The target is the ribosomal silencing factor RsfS from an Armatimonadota bacterium.

Target sequence: MTTEEKVSVVLQALDERKAQEIRVLDVSERTQLTDRLIICSGTSNIHIRAVVDRILEMMKERGIKGIRCEGYREARWVLIDFGDVVVHVFDPEERAYYRLEEFWTRAPRPAEASLPASQAG

Starting minibinder sequence: MKVSEEEKEYFKRVAEALKRMAEAENAEELNRIIREELPELMKVAPESRYQYLIFIMRKIFMKYFTTGDIEVVRDDIEFAAEYYEELYKRR

Modelled complex:
């Protein structure tokens, strides 16, 4: 599966389970660790688990199996790592504290500014 | 924001450990620092808070193994240190 196919499948699962405040971030220029972050909220621990379950179910149907979720039991912040796509499903209070999307949308590190002008690539 | 003093201390210690890791000159030194720091961090981690650190460390480790270049992952380690420092310093 391509990165964009993974994003599409995750977004479909989020829509089917009514996940809230969905953000998709392209972080491929900021980090070598992943390419896309998908950040959303659930309204309760039961809802968060239902969202995560649907994501994993749809990915399994597409041949992606054996993915571990971090934080599933407590269901306040669940992290799913598909490699080039990482999904964060939050309780709203946890999301407000961790502010991952704000941190990732800040200006790039000075290392990018050290390149000669117009030589980015 | 209702973050305990225990959680703030954890975030501070994570930031400090990541800064040490960012100073590593080679894989052997990085691995040594990880072996020293990670067990201690796990002892003090609030139960539900260590998942992002484990995620970050797994991603950094895999990236390093695929490239063999510590400089590739150094920026990511420094970025993570900044993130945890920001968490610690929140009101």
């Amino acid at each position: 599966m391509t990165t964009e196919e993974k994003v599409s499948v995750v977004l479909q699962a989020l829509d089917e389970r009514k996940a809230q405040e969905i953000r998709v971030l392209d972080v491929s220029e900021r980090t070598q660790l992943t390419d896309r972050l998908i950040i959303c909220s659930g309204t309760s621990n039961i809802h968060i688990r239902a969202v995560v379950d649907r994501i994993l179910e749809m990915m399994k149907e597409r041949g992606i199996k054996g993915i571990r979720c971090e934080g599933y039991r407590e269901a306040r912040w669940v992290l799913i790592d598909f490699g080039d796509v990482v999904v964060h499903v939050f309780d709203p209070e946890e999301r407000a504290y961790y502010r991952l999307e704000e941190f990732w949308t800040r200006a790039p590190r000075p290392a990018e500014a050290s390149l000669p002008a117009s030589q980015a690539g | 924001m209702k973050v305990s003093e225990e959680e703030k201390e954890y975030f501070k210690r994570v930031a400090e450990a990541l800064k040490r890791m960012a100073e590593a000159e080679n894989a052997e030194e990085l691995n040594r620092i990880i072996r020293e720091e990670l067990p201690e961090l796990m002892k003090v981690a609030p139960e539900s808070r260590y998942q992002y650190l484990i995620f970050i460390m797994r991603k950094i480790f895999m990236k390093y193994f695929t490239t063999g270049d510590i400089e590739v992952v150094r920026d990511d380690i420094e970025f993570a240190a900044e993130y945890y420092e920001e968490l610690y310093k929140r009101r």

The structures and effects described here are a model's predictions, plausible but never measured.

Round 1 changes R to D at position 49, in the binder's third helix. R49 forms a salt bridge with target E94 and hydrogen bonds to target Y98. Introducing the aspartate is predicted to lower binding, and the starting sequence remains the working design. The variant cannot be placed reliably on the target, probably because a negative charge now faces E94.

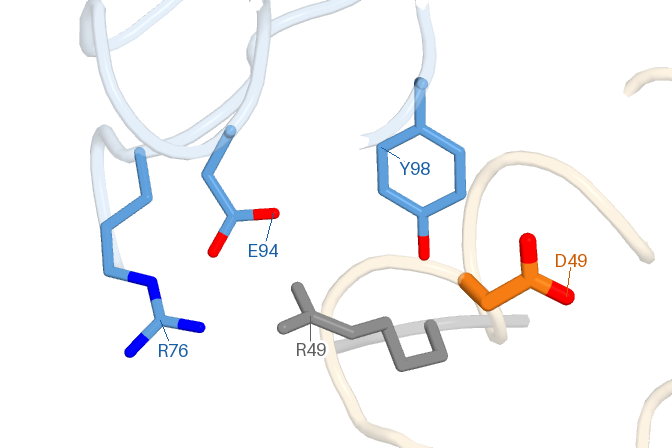
R to D at position 49 near target R76, E94 and Y98, with the old side chain gray, the new one orange and target residues blue. Throughout, dashed lines are the polar contacts of just the one model drawn; some don't hold up in repeat predictions, and the text doesn't count them.

Round 2 changes Q to P at position 51 and M to E at 62, both in helix 3. Q51 touches target E70 and W77 and hydrogen bonds to the W77 backbone, while M62 has no lasting contact. Under these changes, predicted affinity goes up, and both enter the working design. P51 keeps only E70, E62 finds no steady partner, and binder E82 loses its salt bridge to target R109. The contacts do not explain the gain.

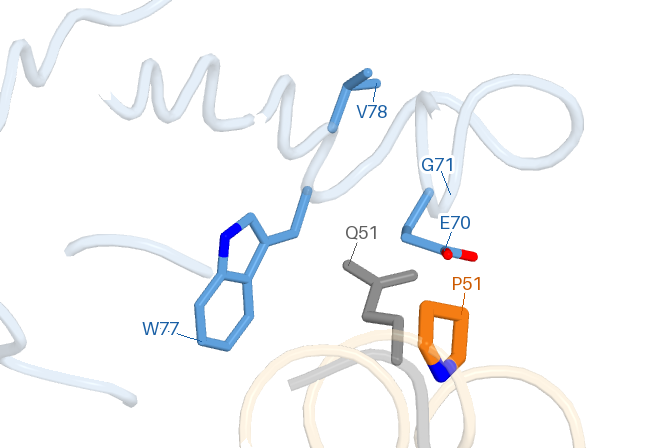
Q to P at position 51, with target E70, G71, W77 and V78.

Round 3 changes R to K at position 58, K to M at 59 and R to E at 90. R58 pairs with target E70 near R68. K59 pairs with target D81 and hydrogen bonds to the L33 and G83 backbones, and R90, in the binder's tail, bonds to the backbone of target Y97. This binder is predicted to underperform the working design by a wide margin. No dependable complex emerges. Methionine cannot make the lysine's polar bonds, a plausible cost, though the other changes may contribute.

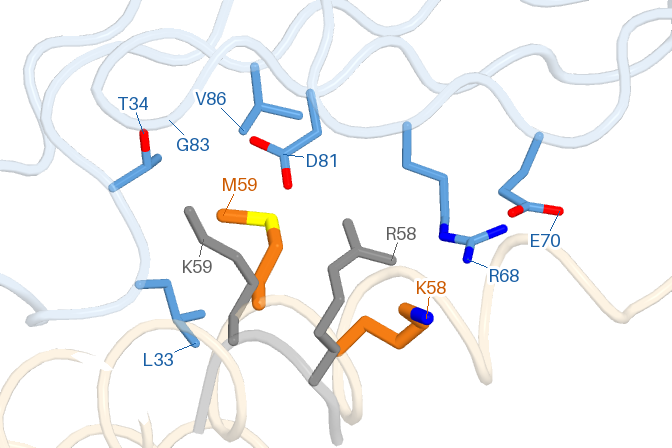
K to M at position 59 and R to K at 58, with target L33, R68, E70, D81 and neighbors.

Round 4 changes Y to F at position 52 and F to S at 79. Y52 rests against target W77, H88 and L100, and F79, in helix 4, against target F103 and W104. The computed result for binding is a loss relative to the working design. F52 no longer reaches H88, and S79 only grazes F103. Serine is probably too small and polar for that aromatic patch, but the missing hydroxyl at 52 could also matter.

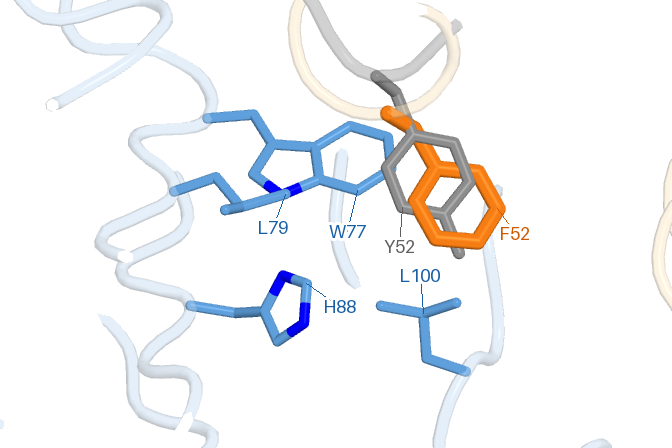
Y to F at position 52, with target W77, L79, H88 and L100.

Round 5 changes F to Y at position 79, L to R at 87 and R to W at 90. F79 covers target F103 and W104, while L87 and R90 lie along target Y97 and Y98. Introducing these is expected to lower binding sharply, so none is kept. The binder's placement becomes uncertain. Adding a hydroxyl and a charge to nonpolar contacts may be costly, but no single change can be blamed.

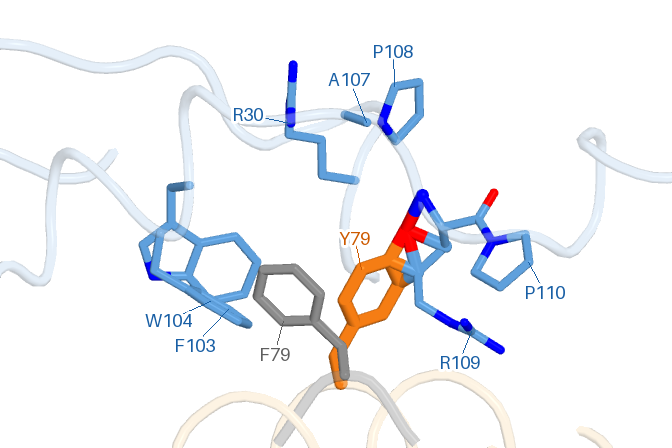
F to Y at position 79, with target F103, W104, R109 and neighbors.

Round 6 changes R to Y at position 49, Y to V at 83 and R to Y at 90. The arginines engage target E94, Y97 and Y98. Y83, in helix 4, sits against target L100 and F103 and hydrogen bonds to the Y98 backbone. Modelled affinity goes down steeply, and the working design stands. There is no trustworthy arrangement to inspect, although valine lacks both the reach and the hydroxyl that Y83 uses.

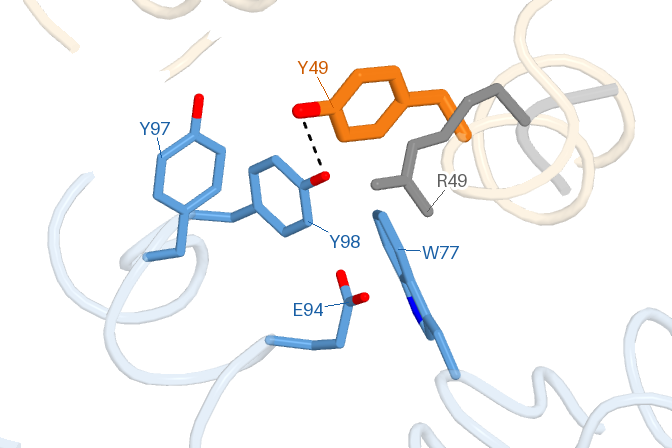
R to Y at position 49, with target W77, E94, Y97 and Y98.

Round 7 changes F to Y at position 55 and L to F at 87. F55, in helix 3, lies on the target's sheet at L79, D81 and V86, and L87 meets target Y97 and Y98. The variant is predicted to underperform the working design. Y55 keeps the same partners. F87 touches both tyrosines but loses the backbone hydrogen bond to Y97, and binder R49 loses its bond to Y98. The larger ring may disturb this corner, though that cause is not isolated.

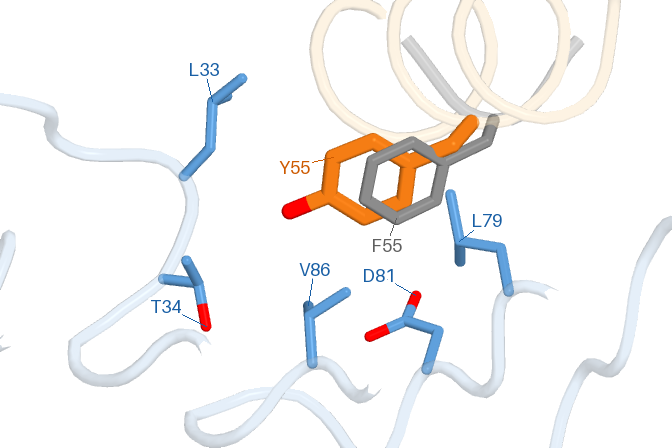
F to Y at position 55, with target L33, T34, L79, D81 and V86.

Round 8 changes M to N at position 1 and R to Y at 49. M1 touches target E94 and Y97, and R49 bonds to target E94 and Y98. For binding, the prediction is a loss, and both changes are dropped. N1 holds no steady contact, and Y49 only brushes E94 and Y98. Contacts disappear with nothing to replace them, so either change could be responsible.

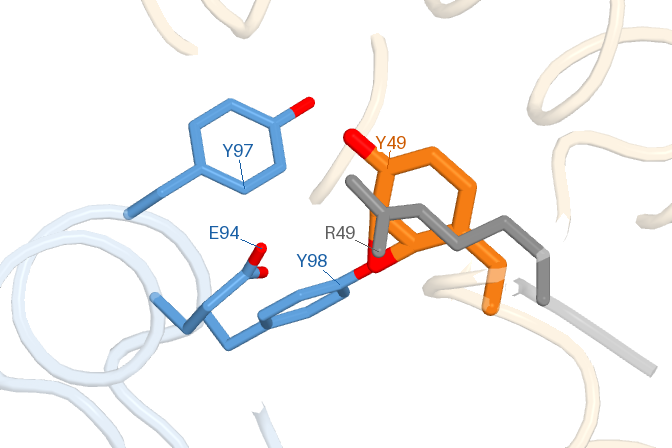
R to Y at position 49 beside target E94, Y97 and Y98.

Round 9 changes K to I at position 63, late in helix 3. K63 touches target Q32 and hydrogen bonds to its backbone. Introducing isoleucine is predicted to raise binding, and it joins the working design. I63 contacts both Q32 and L33 in that target loop, and covering the exposed leucine probably outweighs the lost bond. Elsewhere, binder R49 loosens its hold on target Y98.

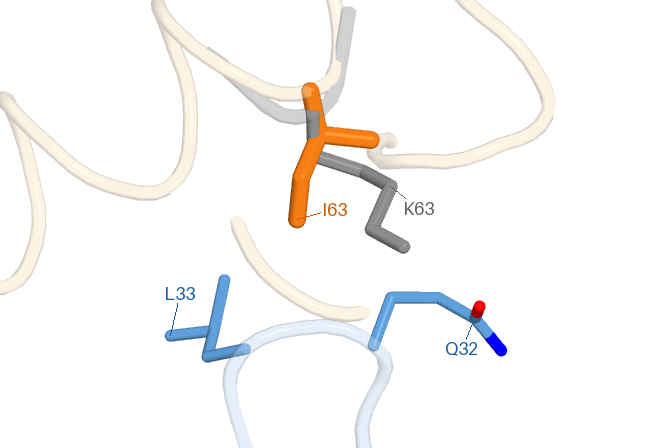
K to I at position 63, with target Q32 and L33.

Round 10 changes I to M at position 34, in helix 2, where I34 makes no regular contact with the target. Under this change, computed affinity goes down, so isoleucine stays. M34 is also away from the interface. Any effect is presumably indirect, perhaps through how the binder's helices fit together.

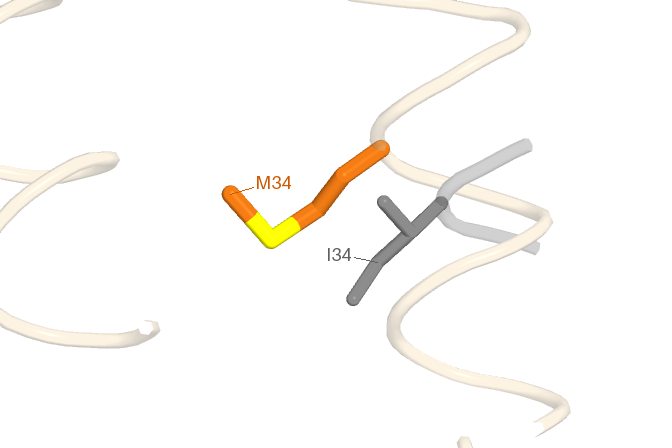
I to M at position 34, with no target residue near enough to draw.

Round 11 changes I to R at position 54 and Y to L at 83. I54 touches target E70, and Y83 engages target Y98, L100 and F103. This binder is expected to fall far short of the working design. R54 touches E70 without forming a salt bridge. L83 keeps F103 but loses L100 and the bond to the Y98 backbone. Together with round 6, this points to a need for tyrosine at 83, though neither round tests it alone.

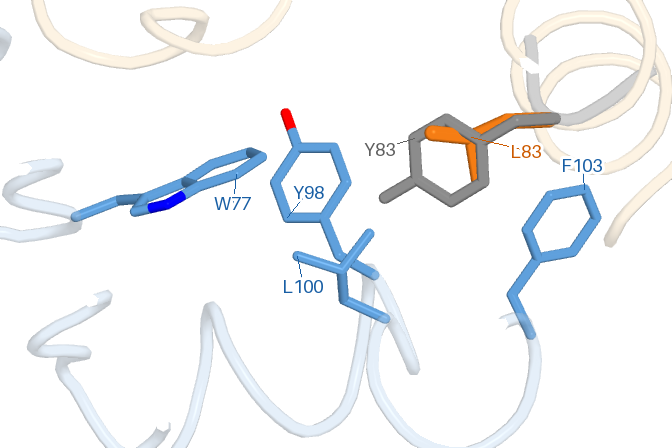
Y to L at position 83, with target W77, Y98, L100 and F103.

Round 12 changes R to N at position 49. By now R49 only skims target E74 and Y98. The predicted result for binding is a gain, and N49 is carried forward. It settles against Y98, while neighboring binder S48 gains hydrogen bonds to target E94 and Y98. A small, neutral side chain seems to let this end of helix 3 seat well, without the charge of aspartate or the bulk of tyrosine.

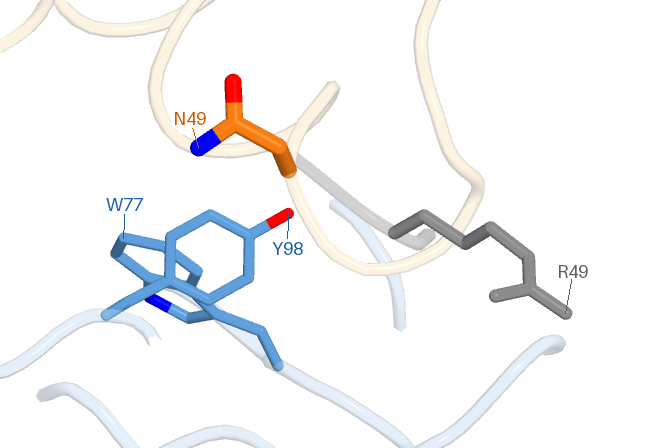
R to N at position 49, with target W77 and Y98 and the old binder laid onto the new pose.

Round 13 changes F to I at position 11, S to I at 48 and D to H at 76. F11, in helix 1, leans on target Y97 and Y98, and S48 bonds to target E94 and Y98. D76, in helix 4, bonds to target T31 and the Q32 backbone. Introducing these is predicted to lower binding greatly, and all are discarded. I11 loses Y98 and H76 loses T31. I48 spreads across target R76, W77, E94 and Y98 but cannot make the serine's hydrogen bonds. The added nonpolar contact apparently fails to offset the combined losses.

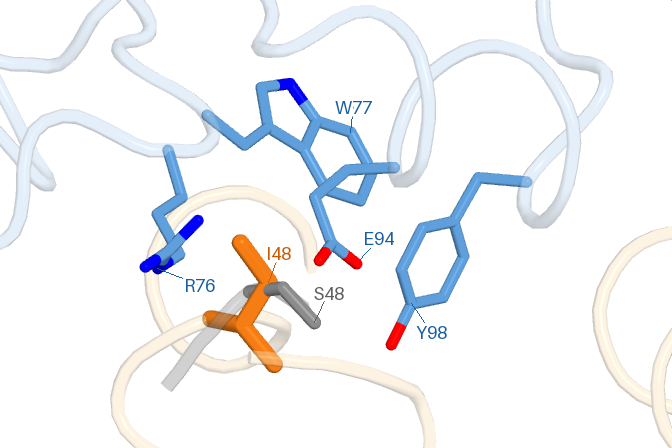
S to I at position 48, with target R76, W77, E94 and Y98.

Round 14 changes D to V at position 76, L to Y at 87 and R to W at 90. D76 holds the target's T31 to L33 loop, L87 touches target Y98, and R90 bonds to the target Y97 backbone. Predicted affinity drops heavily, leaving the working design unchanged. The model settles on no clear binding position. Valine cannot supply the aspartate's hydrogen bonds, and the new rings may crowd the target's tyrosines.

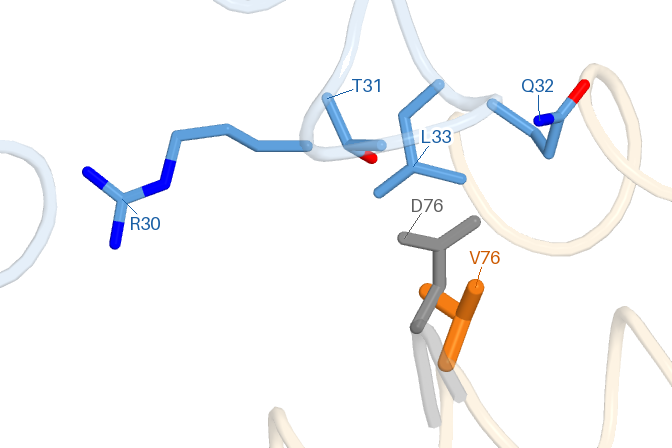
D to V at position 76, with target R30 to L33 and the variant laid onto the earlier design's pose.

Round 15 changes Y to H at position 52 and F to W at 55. Y52 contacts target W77, H88 and L100, and F55 contacts target L33, L79, D81 and V86. This binder is modelled as greatly underperforming the working design. W55 keeps those partners, adds target T34 and hydrogen bonds to D81. H52 loses H88, as phenylalanine did, and binder S48 lets go of target E94. The smaller ring at 52 is the likelier cause.

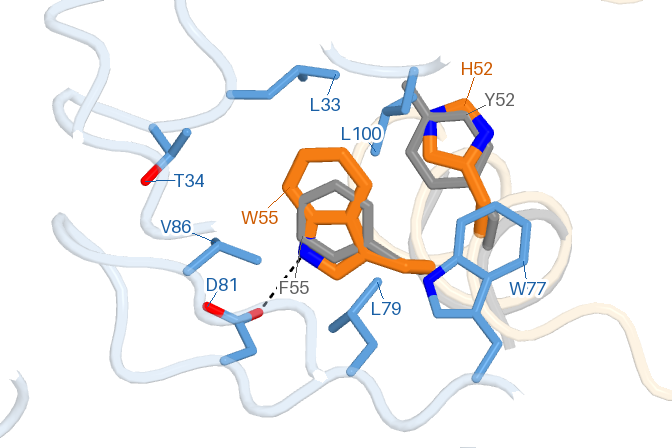
F to W at position 55 and Y to H at 52, with target W77, L79, D81, L100 and neighbors.

Round 16 changes Y to Q at position 50, F to W at 55 and F to L at 79. Y50 hydrogen bonds to target E74, F55 covers the target's sheet and L33, and F79 meets target F103 and W104. The computed result for binding is a gain, and all three enter the working design. Q50 leaves the interface, and binder L79 keeps only W104. W55 again bonds to D81 while retaining its nonpolar contacts. That may drive the gain, although the credit cannot be separated, and it strengthens the suspicion of H52 in round 15.

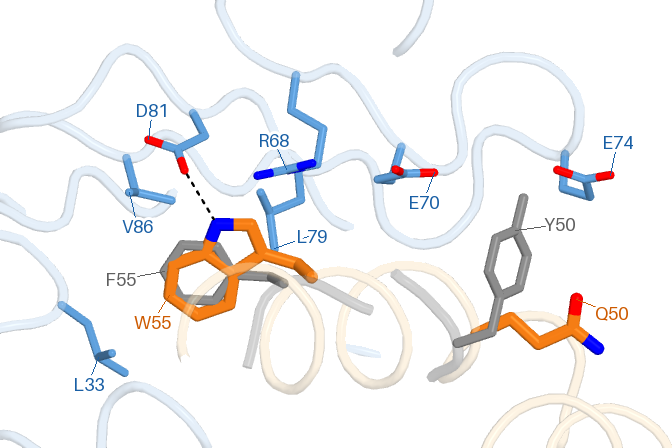
F to W at position 55 and Y to Q at 50, with target L33, E74, L79, D81, V86 and neighbors.

Round 17 changes F to H at position 11, where F11 rests against target Y97 and Y98. Introducing histidine is predicted to lower binding, so F11 stays. H11 touches both tyrosines and hydrogen bonds to Y97, but binder E7 loses its own bond to that residue. With one bond merely traded for another, the more polar ring probably suits this patch less well.

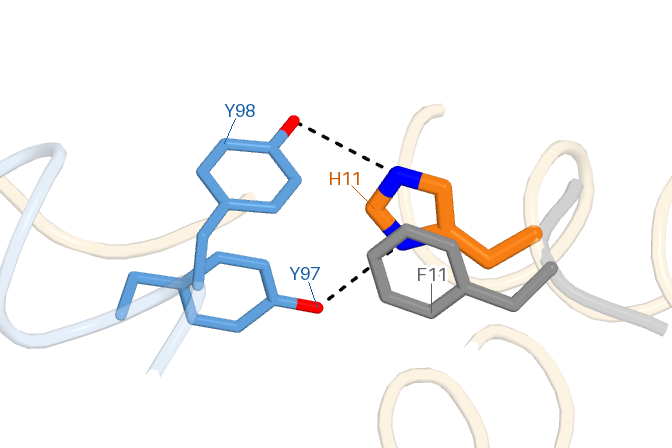
F to H at position 11, with target Y97 and Y98.

Round 18 changes M to L at position 1, where M1 touches target Y97. Under this change, predicted affinity holds about steady, and the working design keeps M1. Leucine makes the same contact, suggesting that either nonpolar side chain serves.

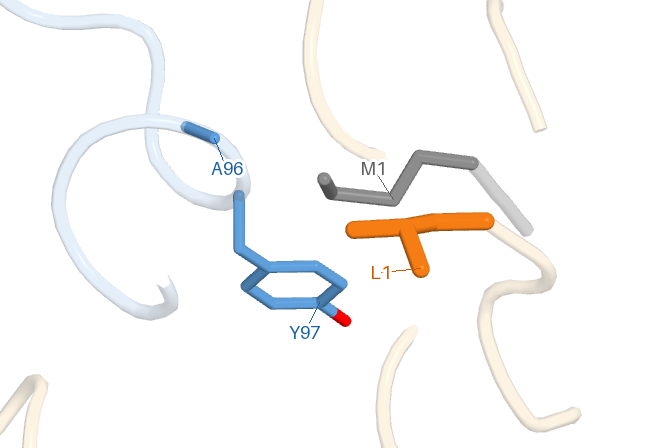
M to L at position 1, with target A96 and Y97.

The best design overall is the one from round 16, predicted to bind far better than the start and with a confidently modelled interface. It carries N49, Q50, P51, W55, E62, I63 and L79.

Final sequence: MKVSEEEKEYFKRVAEALKRMAEAENAEELNRIIREELPELMKVAPESNQPYLIWIMRKIFEIYFTTGDIEVVRDDIELAAEYYEELYKRR

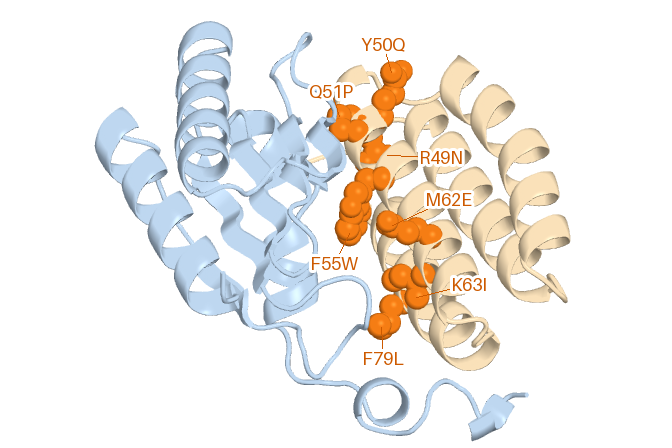
The final complex, with the target pale blue, the binder pale orange and side chains that differ from the start as orange spheres.

The predictions favor a binder that covers this target's exposed nonpolar residues and hydrogen bonds around their edges. The clearest evidence, from single changes, supports isoleucine at binder position 63 against target L33, a small neutral asparagine at 49 against target Y98, and phenylalanine at 11 against target Y97 and Y98.

Combined changes give less certain support to the rest. On helix 3, the predictions favor S48 bonding to target E94 and Y98, tyrosine at 52 reaching target W77, H88 and L100, tryptophan at 55 over the target's sheet, and K59 pairing with target D81. From helix 4 onward, they favor D76 bonding to the target's T31 loop, a nonpolar residue at 79 against target W104, and tyrosine at 83 reaching the target Y98 backbone, with L87 and R90 left in place.

They disfavor a negative charge at 49, histidine at 11, smaller side chains at 52 or 83, bulkier ones at 87, and swaps that remove the polar bonds at 48, 59 or 76.